The target is a CSD domain-containing protein from Nocardia, possibly just one domain of it.

Target sequence: MPVDDKLPGWQRGQVTWFNAEKGFGYLTSASGDAVFVDYRTIDMPGYKTLSPGQTVVFTVTHTSGGPEATQVLPYPHAGDES

Starting binder: SNDEIVKELDREIQDLFTEIARLLRRGKKDGNREMRRLLRKVKRLLGEFARESDDPDLVAQLRARYEFFKRMVEARQ

In silico complex, binder last:
Amino acid sequence: MPVDDKLPGWQRGQVTWFNAEKGFGYLTSASGDAVFVDYRTIDMPGYKTLSPGQTVVFTVTHTSGGPEATQVLPYPHAGDES
Amino acid sequence: SNDEIVKELDREIQDLFTEIARLLRRGKKDGNREMRRLLRKVKRLLGEFARESDDPDLVAQLRARYEFFKRMVEARQ
Repeated sequence: MPVDDKLPGWQRGQVTWFNAEKGFGYLTSASGDAVFVDYRTIDMPGYKTLSPGQTVVFTVTHTSGGPEATQVLPYPHAGDES
Repeated sequence: SNDEIVKELDREIQDLFTEIARLLRRGKKDGNREMRRLLRKVKRLLGEFARESDDPDLVAQLRARYEFFKRMVEARQ
């Protein structure tokens, strides 16, 4: 079952920019907000990286520097075509 | 095309985006002038990238990232 349909508090967004060497970047939420992402919050197997244009779901907290993701999941999942 | 020049320009632009992103995350008022300075440098390098690159999709992607960071910097004054 797709995780994003059942997770209260999660938002959909797209990766705008991500520096894989430094391990951080920015998402654009569905409402157009820029959200900071650190690689440590990316919940994926293997090397934790994101690609520009990639769709994700994420949770967010607000900091003095703006919105920051607290957990990020790639979306859609490989089994989501059913 | 000049693949070495294009790769170096891309690297320089990504380093500048990285520095802008660090300043944006810190949220300090005294970083606003520095971020605007970095954005001007990104714009100049993007002009060079566009002249040297034969990949219009990549040029468009970098321009969109520039506009994204520009909007974020402008929103923070």

All structures and binding effects described here are computed, not measured.

Q: Step 1 makes Arg22Ile+Gly27Asn in the starting binder. What happens?

A: The pair is predicted to strengthen binding. Arg22, in the binder's first helix, sits near the target's Lys22, another positive charge. Isoleucine removes that likely repulsion and rests against target Phe24, while Asn27, in a binder loop, only grazes target Ser64. The credit can't be divided, and both mutations enter the incumbent, the best design so far.

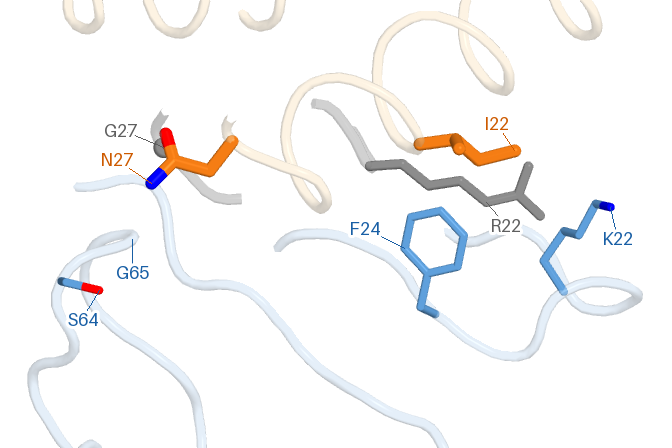
Arg22Ile+Gly27Asn near target Lys22, Phe24, Ser64 and Gly65, with old side chains in gray, new ones in orange and target residues in blue. These views use one predicted model apiece and draw its polar contacts as dashes; the text goes by what most predictions agree on, which may be fewer bonds.

Q: Step 2 tries Met72Trp in the binder's third helix. How does it compare with the incumbent?

A: It is expected to be a much weaker binder. Met72 lies against the target's Tyr26 and Ala34, whereas the tryptophan variant has no reliable modelled placement. The rigid double ring may be too bulky here, and Met72 stays.

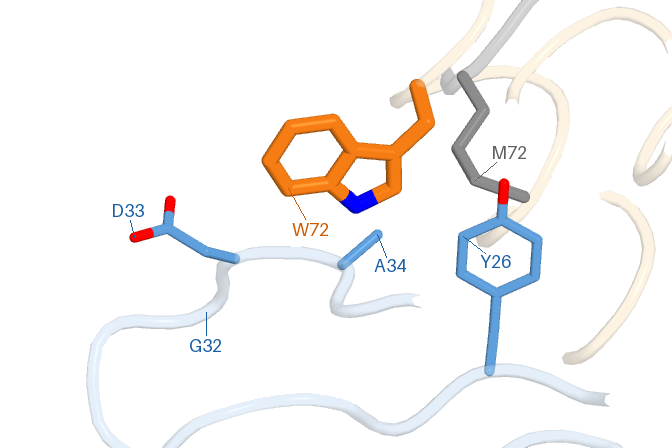
Met72Trp beside target Tyr26, Gly32, Asp33 and Ala34.

Q: What does Phe68Leu, in the same helix, do in step 3?

A: The predicted effect is strongly negative. The binder's Phe68 covers target Thr16, Tyr26 and Ala34, and with leucine the binding arrangement becomes uncertain. Hydrophobicity alone seems unable to replace the broad, flat ring.

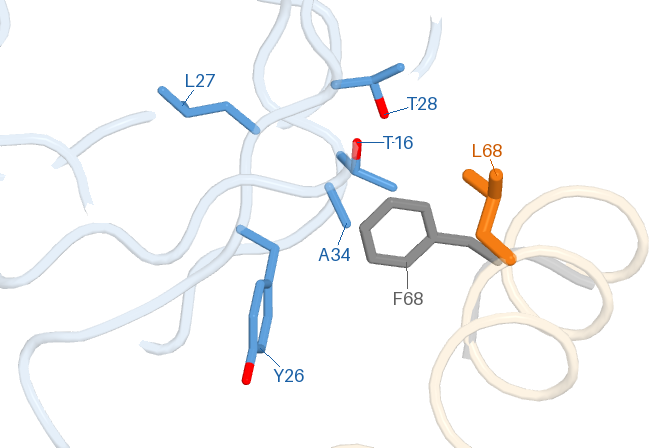
Phe68Leu laid onto the incumbent's pose, near target Thr16, Tyr26 and Ala34.

Q: And Phe68Asn, in step 4?

A: This is predicted to be very harmful. Again no dependable pose emerges. A small polar amide is probably a poor partner for the target's Tyr26 ring and Ala34 methyl group, and the incumbent keeps Phe68.

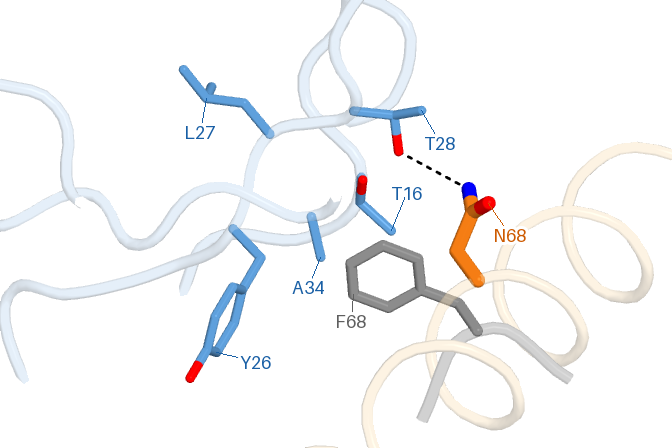
Phe68Asn with target Thr16, Tyr26 and Ala34.

Q: Step 5 is Met72Gly. How does it fare?

A: It is expected to reduce affinity sharply. Glycine gives up the contacts with target Tyr26 and Ala34, and may also loosen the helix. Binder Ala21 now reaches Tyr26 and binder Asn27 hydrogen-bonds to the backbone of target Ser64, apparently without making up the loss. The mutation is dropped.

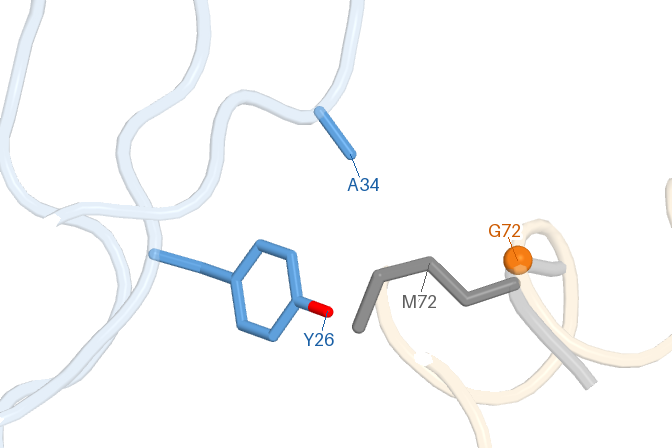
Met72Gly opposite target Tyr26 and Ala34.

Q: What comes of Ala21Val, in the first helix, at step 6?

A: Valine is predicted to be helpful, and it joins the incumbent. Alanine touches the target's Trp17 and Phe24; valine keeps both and adds Tyr26 and Phe36. Its extra methyl groups plausibly fill space among these aromatic rings.

The binder's other residues adjust too. Gln14 leans on target Trp17, Thr18 takes over from Ile22 against target Phe24, and Asn27 hydrogen-bonds to the backbone of target Ser64.

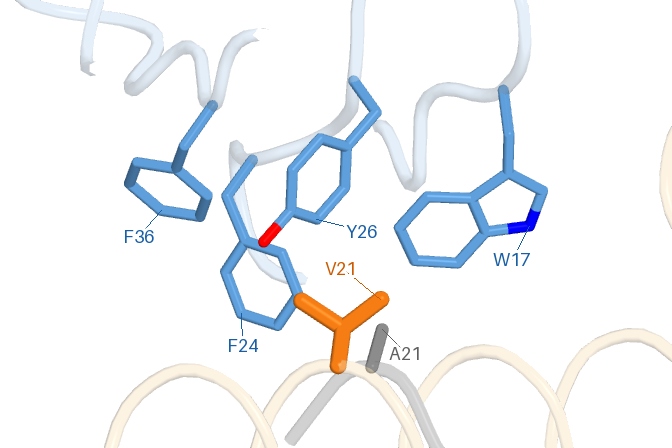
Ala21Val among target Trp17, Phe24, Tyr26 and Phe36.

Q: Step 7 tries Met72Ile. What is the result?

A: It is predicted to be harmless, with no clear gain, so the incumbent stands. Isoleucine meets target Tyr26 and Ala34 as methionine does, and binder Ile22 regains target Phe24. Taken with tryptophan and glycine, this suggests the site suits a medium-sized hydrophobic side chain.

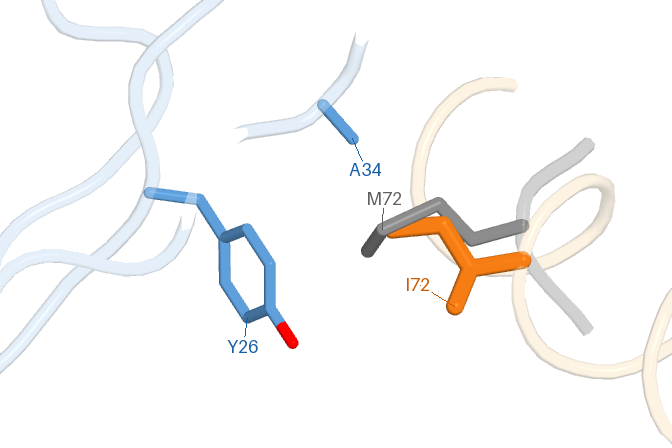
Met72Ile beside target Tyr26 and Ala34.

Q: How does Arg25Tyr, in the first helix, turn out in step 8?

A: It is predicted to weaken binding greatly and is not kept. The binder's Arg25 lies along target Phe36 and Glu68, forming a salt bridge with the latter. The variant can't be placed with confidence, perhaps because neutral tyrosine cannot supply that charge pairing.

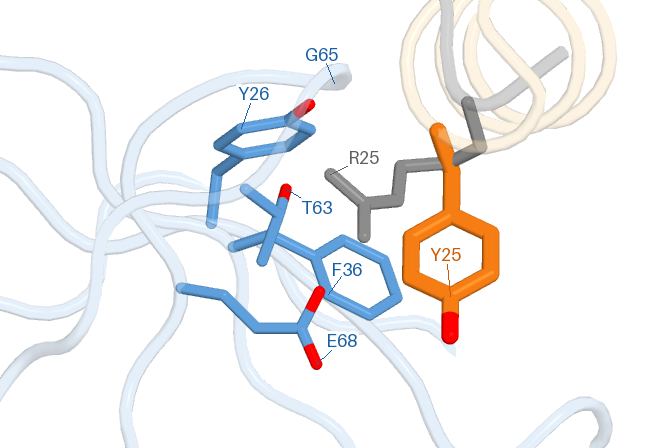
Arg25Tyr overlaid on the incumbent's pose, near target Phe36 and Glu68.

Q: Step 9 makes Gln14Gly, earlier in that helix. What follows?

A: A far weaker binder is expected, so Gln14 stays. Glutamine both hydrogen-bonds to the target's Trp17 and rests against it, while glycine hardly reaches it. The lost interactions probably matter, and glycine's flexibility may add to the cost.

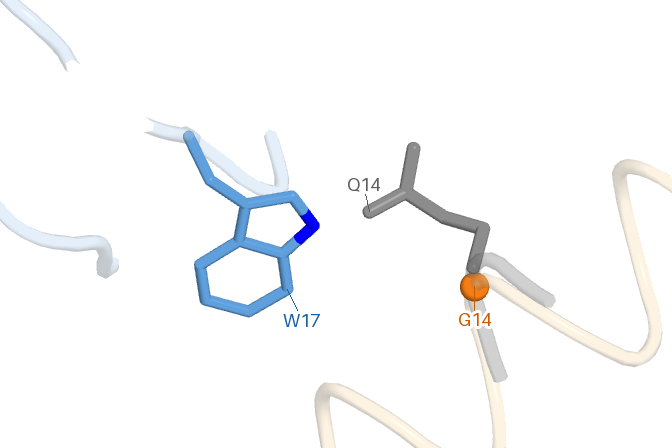
Gln14Gly next to target Trp17.

Q: What about Arg65Ala, in the third helix, at step 10?

A: This mutation is expected to enhance affinity and is carried forward. Arginine hydrogen-bonds to the backbone of target Thr16 and touches Trp17 and Pro52, whereas alanine merely brushes Trp17. Binder Gln61 picks up Pro52, while binder Gln14 and Thr18 lose their packing against Trp17. These contacts don't explain the gain, though alanine's preference for helices could contribute.

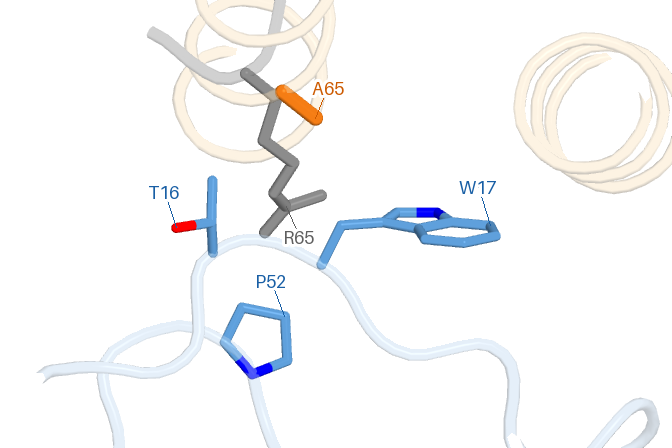
Arg65Ala with target Thr16, Trp17 and Pro52.

Q: Step 11 combines Val6Ala+Gly31Leu, in the first and second helices. What is the effect?

A: The predicted effect is about neutral. Neither position holds a lasting contact with the target, before or after. Binder Ala65 settles against target Trp17, but the incumbent is unchanged.

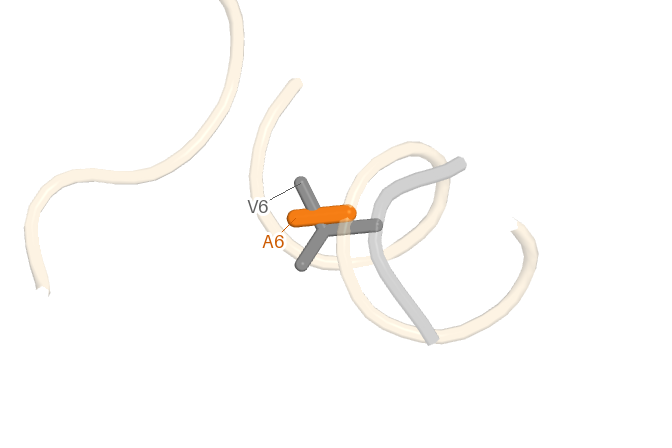
Val6Ala, with no target residue close enough to draw.

Q: How does the binder respond to Phe69Leu, in the third helix, at step 12?

A: The swap is predicted to be highly harmful, and Phe69 is retained. Its ring sits against the target's Trp17 and Tyr26, while leucine keeps no stable contact. The reach and flat face of phenylalanine appear to matter here.

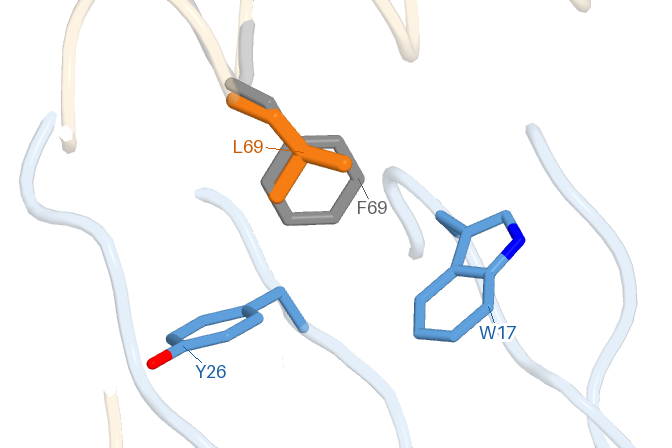
Phe69Leu near target Trp17 and Tyr26.

Q: Step 13 tests Lys41Arg+Met72Ile. Where does that land?

A: Affinity is expected to stay about level, and neither mutation is adopted. Position 41, in the binder's second helix, has no steady target partner with either side chain. Ile72 touches target Ala34 but not Tyr26, which binder Leu24 now meets.

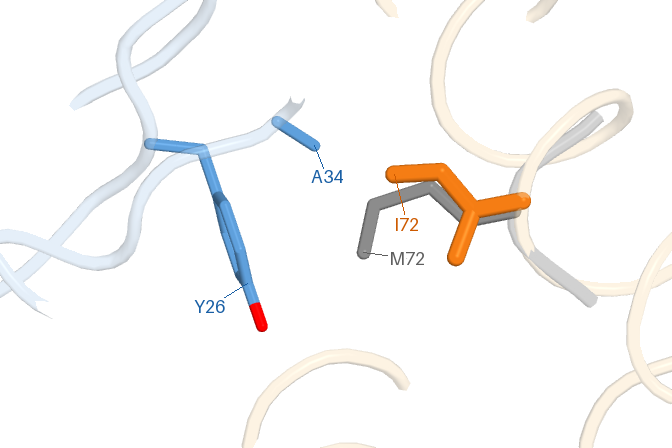
Met72Ile from this pair, with target Tyr26 and Ala34.

Q: What does Leu62Ala, in the third helix, bring in step 14?

A: It is predicted to be harmless but no real help, so Leu62 remains. Neither side chain engages the target consistently, and binder Ala65 again gains contact with target Trp17 without evident benefit.

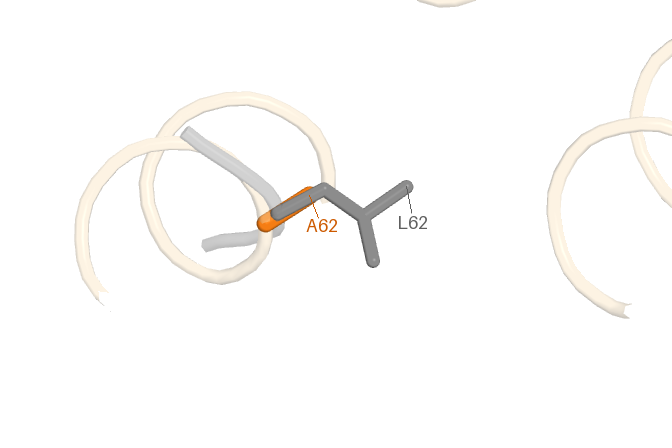
Leu62Ala, with no target residue within drawing distance.

Q: Step 15 is Arg25Tyr+Gln61Phe. How do they do together?

A: The predicted effect is heavily negative, and both are discarded. Binder Tyr25 lies against target Phe36 and Glu68, but the salt bridge is gone. Phe61, in the binder's third helix, touches target Pro52 as glutamine does. Step 8 makes Arg25Tyr the likely cause, while the effect of Gln61Phe alone is unknown.

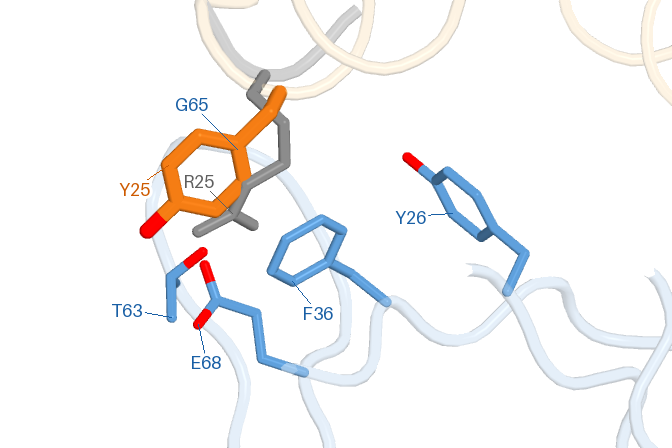
Arg25Tyr from this pair, near target Phe36 and Glu68.

Q: What happens with Phe68Arg in step 16?

A: Arginine is expected to reduce affinity substantially and is left out. Where phenylalanine fits against target Thr16, Tyr26 and Ala34, the variant yields no trustworthy pose. As with leucine and asparagine, the missing ring is a plausible reason.

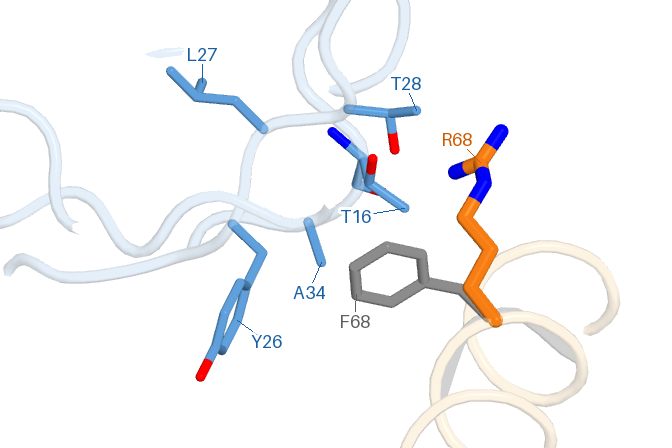
Phe68Arg placed on the incumbent's pose, beside target Thr16, Tyr26 and Ala34.

Q: Step 17 makes Ile5Arg, near the start of the first helix. What does it do?

A: Predicted binding is essentially unchanged, and the incumbent stays. Neither residue makes a persistent target contact, although binder Ala65 comes to rest on target Trp17.

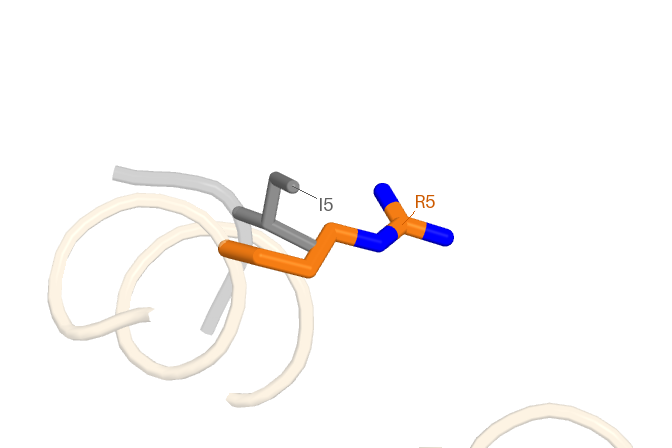
Ile5Arg, with no target residue near enough to show.

The best design overall comes from step 10 and carries Ala21Val+Arg22Ile+Gly27Asn+Arg65Ala. It is expected to be a much stronger binder than the starting design, and its interface is modelled with confidence.

Final binder: SNDEIVKELDREIQDLFTEIVILLRRNKKDGNREMRRLLRKVKRLLGEFARESDDPDLVAQLRAAYEFFKRMVEARQ

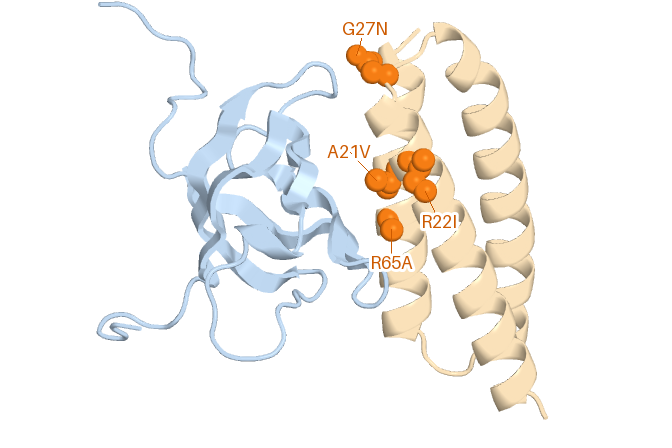
The whole final complex, with the target in pale blue, the binder in pale orange and the mutated side chains as orange spheres.

The predictions favor a binder that covers the target's aromatic strand residues, Trp17, Phe24, Tyr26 and Phe36, with well-fitted hydrophobic side chains. On the binder, that means valine over alanine at 21, phenylalanine at 68 and 69, and a medium-sized residue such as methionine or isoleucine at 72.

Around this core, they favor keeping polar partners: binder Gln14 for target Trp17, and binder Arg25 for target Glu68. The best model also has hydrogen bonds from binder Thr18 to target Asn19 and from binder Asn27 to the backbone of target Ser64, though neither is tested alone. Alanine is preferred to arginine at binder position 65, and mutations away from the interface appear to offer little.

The predictions argue against removing the binder's rings at 68 or 69, placing glycine at 14 or 72, enlarging 72 to tryptophan, or trading Arg25 for tyrosine. More tentatively, they favor keeping positive charge away from the target's Lys22.